Researcher: How does a small protein hold on to a site made largely of tyrosine rings, glycines and exposed backbone? The target is an SH3 domain-containing protein from Streptomyces, and the binder is a 63-residue minibinder.

Target: MFLRTRAGRNTASVLTTLLLLGGMGAATAGTSHAGSQAVYCNVYGGVNGGGQGVMKGTYNLKNGPSASCPNQRSVSTNTTFYFWCGGYNDAGNLWLYGRVAGGTSASDYGWMSADNFKSWPTGWSYC

Starting binder: MKKKKIRYFMVYAKPGDSVEDAERFAQRRMGPNAKLLSVEPKKLPDGGTQYVFRFEVDEDDVQ

Predicted structure:
């Protein structure tokens, strides 16, 4: 079942994914990850795992695992962020998907760079 | 009026787990009207795979 039904080597290969980069000139770049880095925004994670971090400063919660993605909200220094899961963006940087403590709105859910916590995040599960 | 939006869903598969199981999970979470457009795998240091599924969704169908 190795992606065979998904077009064997990848559904539409990695090329289909790279055609989604802004829906335009991405076709001119090598659409593999070797030539340009894809930025995914509006990303959901699938696991409600464990772990938490405490913000080392005030940073924006993002709707995807990149500083280029739209902001959900600002999150202040010393705020606790509960991890649902973690994953890597195309540049290889770790981001945590989760919830701001006490939050109950969609704006309280999102992605935070692992670098934004007082210590490197532990206890998280892959998405 | 049904807006169509692109939404991504990130799923980890352990070594040996199938992409089809990850896709079924992602499809269930995105809803019956979400249309899978593509999948991008990334091999992880532990031998597992991080999948990023790209869906076209109706904005109003999400929870």
């Amino acid at each position: 079942m190795f992606l065979r039904t998904r077009a064997g080597r990848n559904t539409a290969s990695v090329l289909t994914t790279l055609l989604l980069l802004g829906g335009m000139g991405a076709a001119t770049a090598g659409t593999s990850h070797a030539g340009s880095q894809a930025v995914y925004c509006n990303v959901y994670g699938g696991v409600n795992g464990g772990g938490q971090g405490v913000m080392k400063g005030t940073y924006n919660l993002k709707n995807g695992p990149s500083a280029s993605c739209p902001n959900q909200r600002s999150v202040s220094t010393n705020t606790t962020f509960y991890f649902w899961c973690g994953g890597y963006n195309d540049a290889g940087n770790l981001w945590l998907y989760g919830r701001v403590a006490g939050g109950t709105s969609a704006s309280d859910y999102g992605w935070m760079s692992a670098d934004n916590f007082k210590s490197w995040p532990t206890g998280w599960s892959y998405c | 009026m049904k807006k169509k939006k692109i939404r991504y869903f990130m799923v980890y598969a352990k070594p040996g787990d199938s992409v089809e199981d990850a896709e079924r999970f992602a499809q269930r979470r995105m809803g019956p009207n979400a249309k899978l457009l593509s999948v991008e795998p990334k091999k992880l240091p532990d031998g597992g795979t991080q999948y990023v599924f790209r869906f076209e969704v109706d904005e109003d169908d999400v929870q």

Modeller: The structures and binding effects here may be plausible, but all are computed and none is measured. The binder's first strand pairs with the target's backbone along the Asn42 to Gly46 loop and at Cys127. Its second and third strands face the target's Tyr40, Tyr88 and Tyr126. This design is our initial template, the best so far, on which each mutant is built.

Researcher: Imagine a version differing only by p.Val11Ile/p.Leu44Val. How does its affinity compare?

Modeller: Predicted affinity is lower. On the first strand, Ile11 reaches the target's Cys127 better than valine does, and on the second, Val44 still meets the target's Tyr88 and Tyr126. The binder shifts, gaining contacts with those rings while its Phe9 leaves the target's Gly45. Neither replacement can be blamed individually.

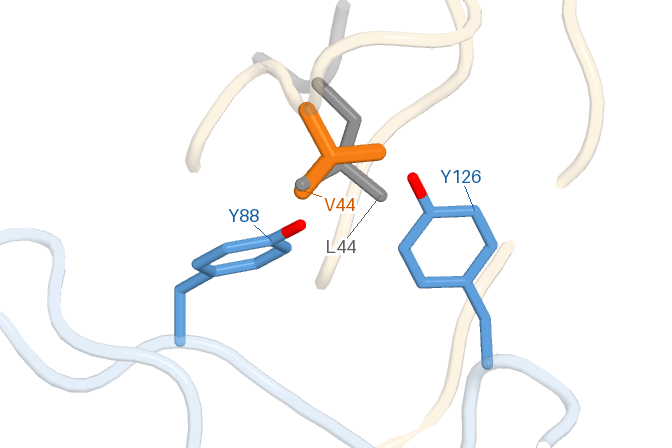
The p.Leu44Val replacement beside the target's Tyr88 and Tyr126, with the old side chain gray, the new one orange and target residues blue. The close-ups each come from a single predicted structure, whose polar contacts are dashed; the text follows the consensus of the predictions, so the two can differ.

Researcher: Suppose we swap in p.Leu44Phe. Is that an upgrade?

Modeller: No, a predicted downgrade. Phenylalanine lies against the same target tyrosines as leucine, so the contacts offer no clear cause. Perhaps the rigid ring fits less comfortably there.

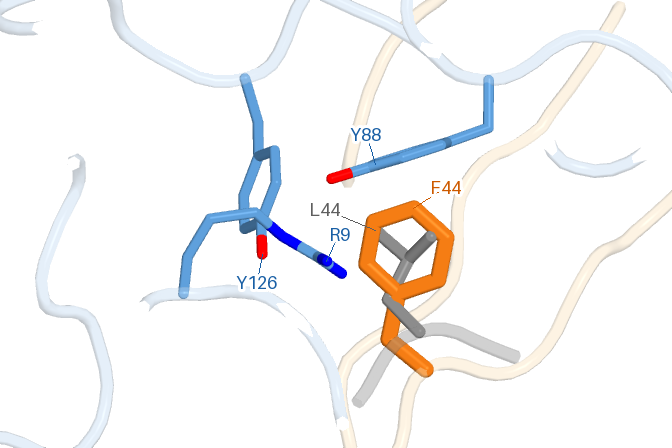
The p.Leu44Phe replacement with the target's Tyr88 and Tyr126.

Researcher: Does p.Leu37Arg/p.Gln50Arg bring stronger binding?

Modeller: No, predicted binding weakens greatly. Binder position 37 makes no lasting contact either way. On the third strand, Gln50's hydrogen bond to the backbone of target Tyr88 gives way to a salt bridge between Arg50 and target Asp90. The binder's Met10 also leaves the target's Gly87, Trp111 and Cys127 for Val43. The new charge pair apparently cannot repay those losses.

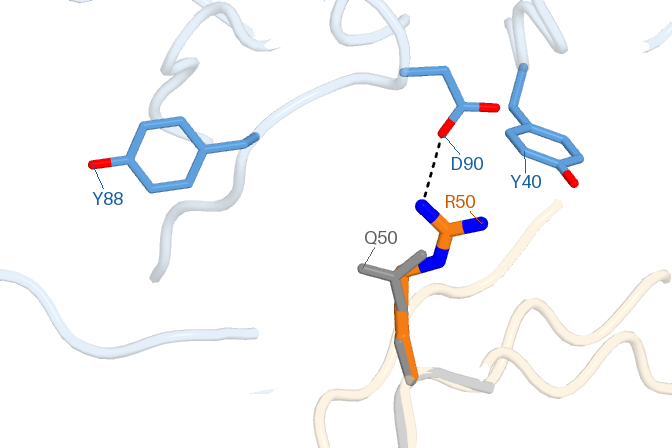
The p.Gln50Arg replacement with the target's Tyr40, Tyr88 and Asp90.

Researcher: Does the p.Glu40Ser/p.Val52Ile mutant hold on more tightly?

Modeller: Seemingly yes, in the prediction, and it becomes the template. On the second strand, Ser40 keeps glutamate's hydrogen bond to the target's Tyr40 without placing a negative charge near the target's Asp90. On the third, Ile52 rests on that same tyrosine with a larger hydrocarbon group than valine's. Less repulsion and fuller packing may both contribute.

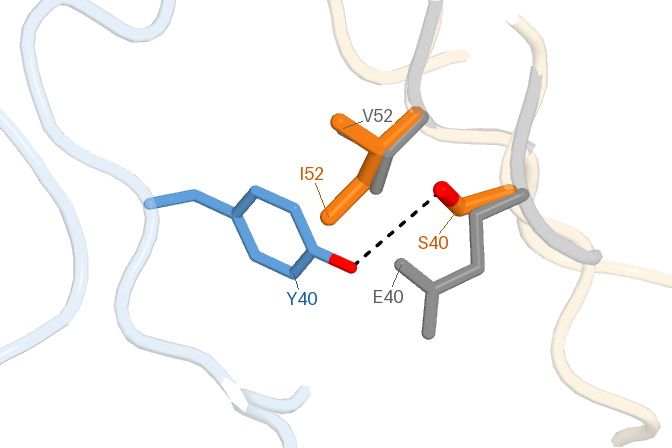
The p.Glu40Ser/p.Val52Ile replacements around the target's Tyr40.

Researcher: Does p.Phe9Tyr/p.Ile52Lys show enhanced affinity?

Modeller: No, predicted affinity is sharply diminished. In the template, Phe9 covers the target's Tyr44, Gly45 and Gly46, and Ile52 sits on the target's Tyr40. The mutant has no reliably modelled binding arrangement, so its contacts cannot be read. Putting a charge at a nonpolar contact could be costly, but this pair alone cannot establish that.

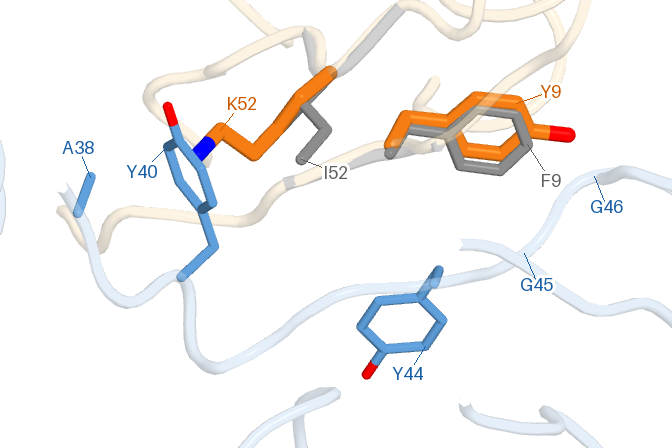
The p.Phe9Tyr/p.Ile52Lys replacements laid onto the template's pose, with the target's Tyr40, Tyr44, Gly45 and Gly46.

Researcher: Does p.Ile6Val/p.Arg7Lys make the association less stable?

Modeller: No, computed stability is about the same, and the template stays. Val6 preserves the backbone hydrogen bond to the target's Asn42, and Lys7, long and flexible like arginine, still lies along the target's Tyr44. The binder's Lys42 slips off the target's Tyr88 at no evident cost.

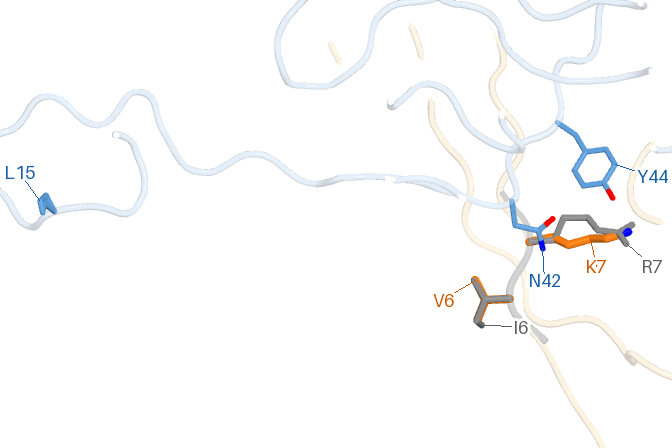
The p.Ile6Val/p.Arg7Lys replacements near the target's Asn42 and Tyr44.

Researcher: How does affinity compare with p.Phe9Tyr alone?

Modeller: Predicted affinity is higher, and this becomes the template. Tyr9 keeps an aromatic ring against the target's Tyr44 and Gly45. It releases the target's Gly46, as do Phe25 and Arg29 on the binder's helix, so the contacts do not explain the gain. The result does point to Lys52 as the likely problem in the earlier pair.

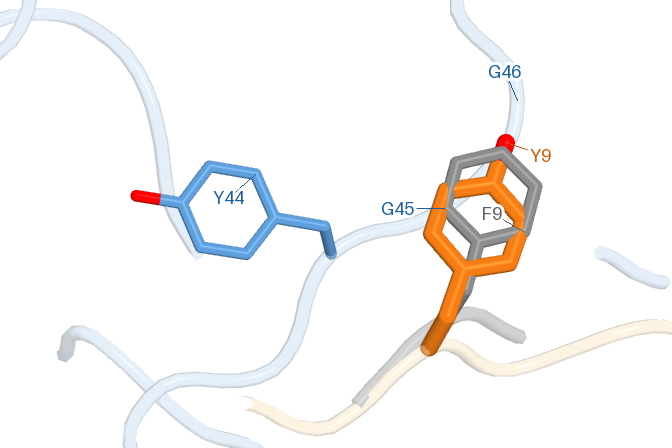
The p.Phe9Tyr replacement with the target's Tyr44, Gly45 and Gly46.

Researcher: Would p.Leu44Ile be an upgrade?

Modeller: More of a wash, as modelled. Isoleucine matches leucine's size and greasiness and still touches the target's Tyr88 and Tyr126, which probably explains the tolerance. The template keeps leucine.

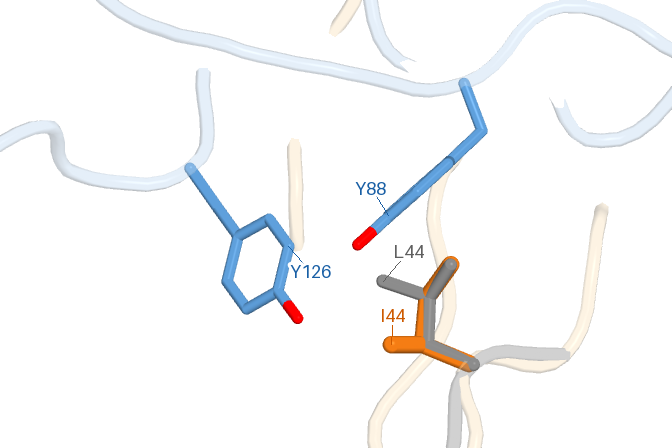
The p.Leu44Ile replacement with the target's Tyr88 and Tyr126.

Researcher: Does p.Arg29Lys/p.Lys42Leu strengthen binding?

Modeller: No, predicted binding matches the template's. The helix's Arg29 only grazes the target's Val47, and Lys29 makes no lasting contact. On the second strand, Leu42 merely brushes the target's Tyr88, where lysine lies against it. Neither contact seems to carry much weight.

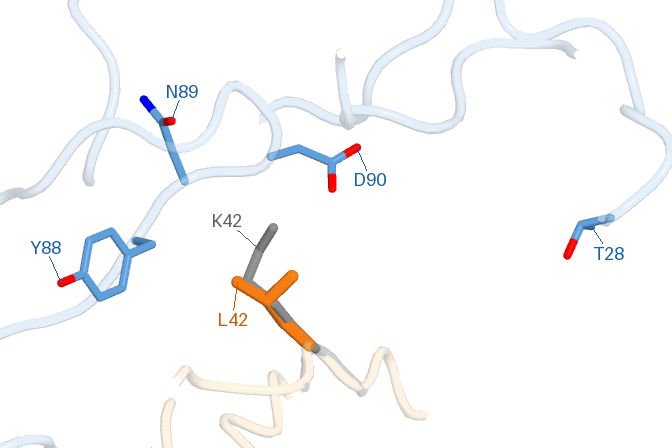
The p.Lys42Leu replacement near the target's Tyr88, Asn89 and Asp90.

Researcher: Does the p.Arg7Pro/p.Met10Ile mutant grip more tightly?

Modeller: Seemingly not; its modelled grip loosens. Pro7 still touches the target's Tyr44, but the binder's Ile6 loses its backbone hydrogen bond to target Asn42. Ile10 keeps the backbone pairing and the contacts with target Trp111 and Cys127, while trading Gly87 for Val43. Proline may distort the strand, or branched isoleucine may fit less well than flexible methionine.

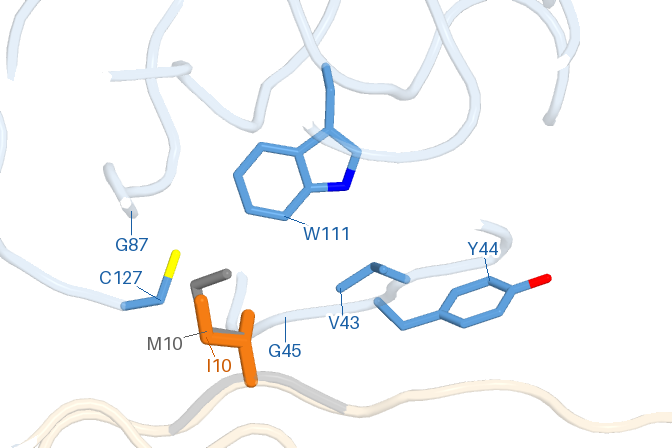
The p.Met10Ile replacement with the target's Val43, Gly87, Trp111 and Cys127.

Researcher: Is affinity enhanced by p.Ile6His/p.Gln50Asn?

Modeller: No, it is predicted to diminish. His6 retains the backbone bond to target Asn42. Asn50, a carbon shorter than glutamine, loses the hydrogen bond to the backbone of target Tyr88. The binder's Lys42 and Leu44 also leave that tyrosine, and its Met10 leaves target Gly87. Lost reach at position 50 is a plausible cause, though not isolated.

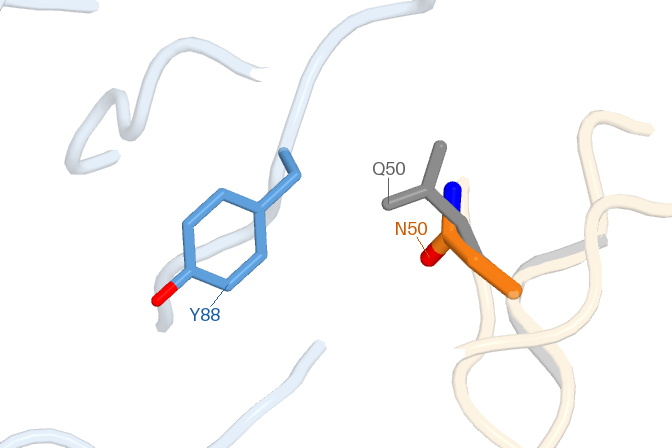
The p.Gln50Asn replacement beside the target's Tyr88.

Researcher: Does p.Lys5Leu/p.Gln50Ser destabilize the association?

Modeller: Yes, the modelled association is less stable. Leu5 gives up lysine's faint contact with target Asn42, and Ser50 no longer reaches the target. The same contacts with target Gly87 and Tyr88 disappear, although the binder's Arg7 gains a hydrogen bond to target Tyr44. The repetition suggests that Gln50 holds this side of the interface in place.

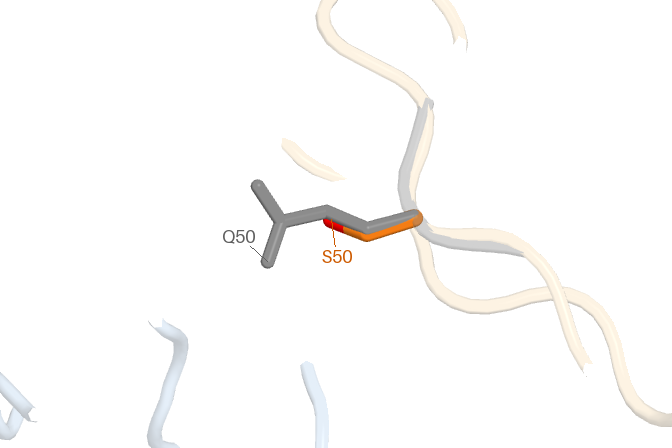
The p.Gln50Ser replacement, with no target residue close enough to be drawn.

Researcher: Imagine p.Arg29Phe/p.Gln50Tyr. How does that affinity compare?

Modeller: Predicted affinity is far lower, and the binder docks differently. Phe29, replacing a peripheral helix arginine, now nestles among target residues including Pro65, Tyr88, Trp111 and Cys127. Tyr50 loses glutamine's hydrogen bond and makes no lasting contact. A well-surrounded new ring apparently cannot make up for the original arrangement.

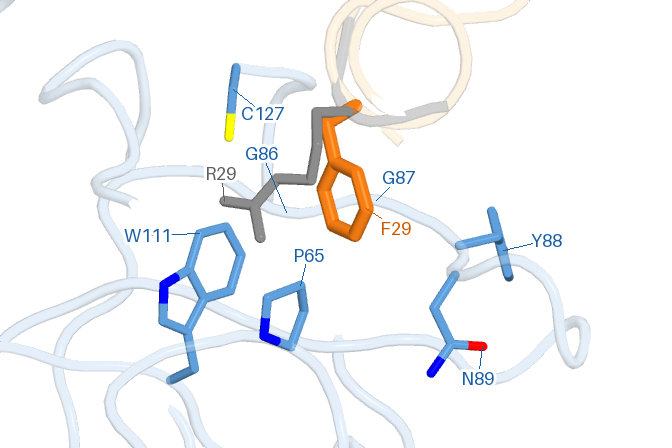
The p.Arg29Phe replacement with target residues including Pro65, Tyr88, Trp111 and Cys127.

Researcher: Suppose we try p.Tyr9Thr/p.Lys42Thr. An upgrade?

Modeller: No, a computed downgrade. Thr9 hydrogen-bonds to the backbone of target Tyr44 but gives up the ring's packing on Tyr44 and Gly45, where the binder's Arg29 moves in. Thr42 loses contact with target Tyr88. Since that contact has seemed dispensable, the missing ring is the likelier cause.

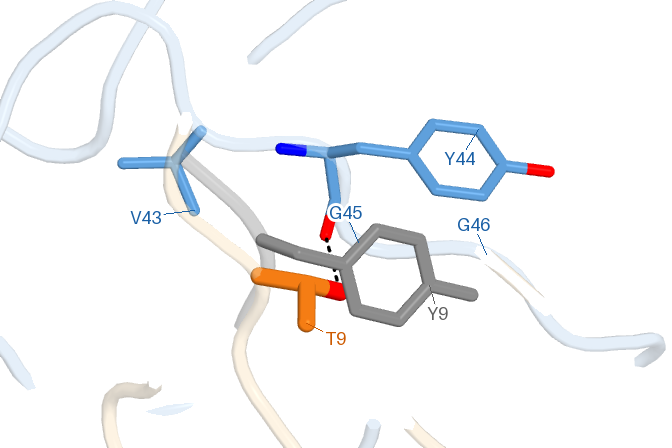
The p.Tyr9Thr replacement with the target's Val43, Tyr44, Gly45 and Gly46.

Researcher: Does p.Lys43Ala yield stronger binding?

Modeller: No, predicted binding is level with the template's. Neither side chain at this second-strand position steadily touches the target, so there is probably little to gain or lose.

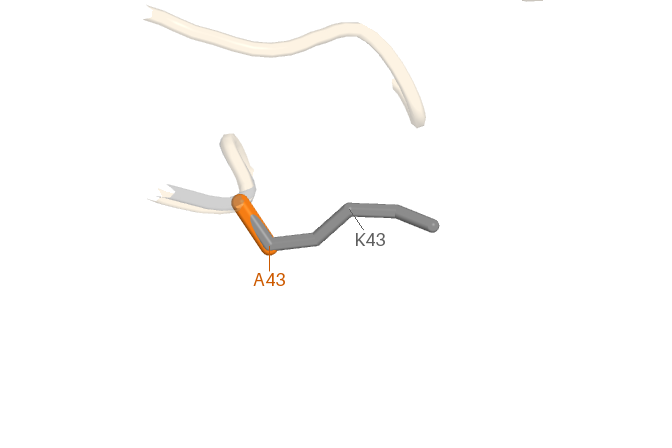
The p.Lys43Ala replacement, with no target residue within drawing range.

Researcher: Does the p.Tyr12Gly mutant hold tighter?

Modeller: Seemingly not; the predicted grip stays similar. Removing this first-strand ring ends its packing on target Tyr126, but backbone pairing with target Cys127 survives. The binder's Asp46 moves against Tyr126 and may compensate.

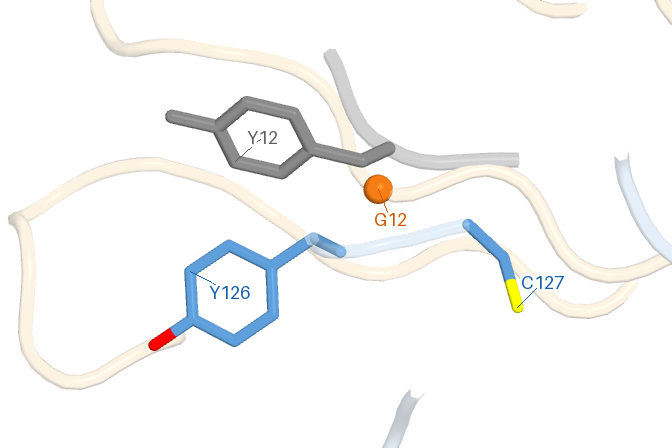
The p.Tyr12Gly replacement with the target's Tyr126 and Cys127.

Researcher: Does p.Ile6Thr enhance affinity?

Modeller: No, predicted affinity is comparable. Threonine keeps the hydrogen bond to target Asn42, which uses the binder's backbone and so needs no particular side chain.

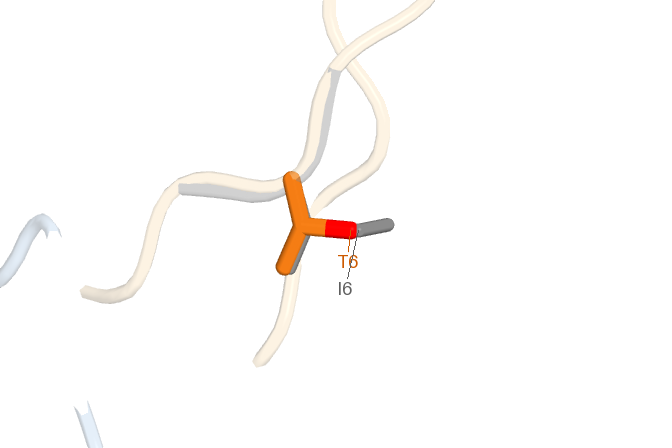
The p.Ile6Thr replacement, with no target residue near enough to show.

Researcher: Does p.Pro45Lys make the complex less stable?

Modeller: No, computed stability is roughly unchanged, and the template stays. This loop proline only skims target Tyr126, and lysine forms no lasting contact, so little seems to be at stake.

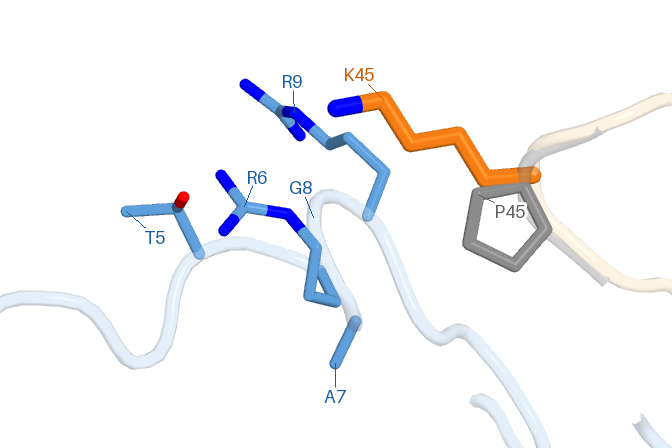
The p.Pro45Lys replacement near the target's Thr5 to Arg9 stretch.

Researcher: Which design comes out best overall?

Modeller: The one carrying p.Phe9Tyr/p.Glu40Ser/p.Val52Ile. It is predicted to bind far better than the start, with a confidently modelled interface.

Final binder: MKKKKIRYYMVYAKPGDSVEDAERFAQRRMGPNAKLLSVSPKKLPDGGTQYIFRFEVDEDDVQ

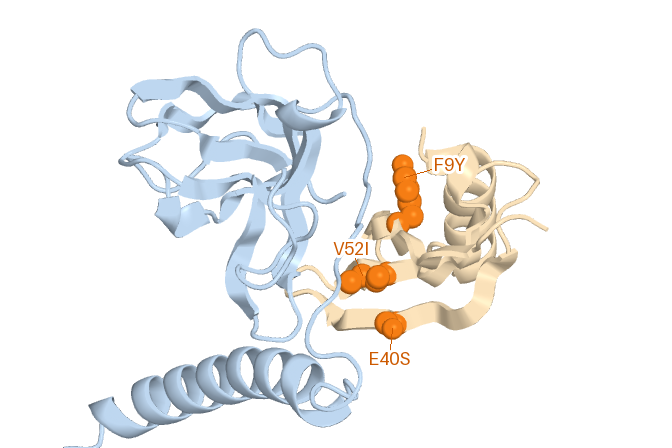
The final complex, with the target pale blue, the binder pale orange and the side chains that differ from the start as orange spheres.

Researcher: What does this target want from a binder?

Modeller: The predictions favor a first strand that pairs with the target's backbone at Asn42, Tyr44 and Cys127. On that strand, they favor the retained Tyr8 against target Tyr40 and Val43, tyrosine at 9 over target Tyr44 and Gly45, and methionine at 10 against target Gly87, Trp111 and Cys127.

On the binder's other strands, they favor neutral serine at 40 together with isoleucine at 52 around target Tyr40, leucine or isoleucine at 44 against target Tyr88 and Tyr126, and glutamine at 50 to reach the backbone of Tyr88. Binder positions 6, 12, 43 and 45 tolerate the single replacements tried.

They disfavor phenylalanine at binder position 44. From paired replacements, and so less certainly, they also argue against an acid near target Asp90 and, on the binder, lysine at 52, proline in the pairing strand, losing the ring at 9, or replacing Gln50.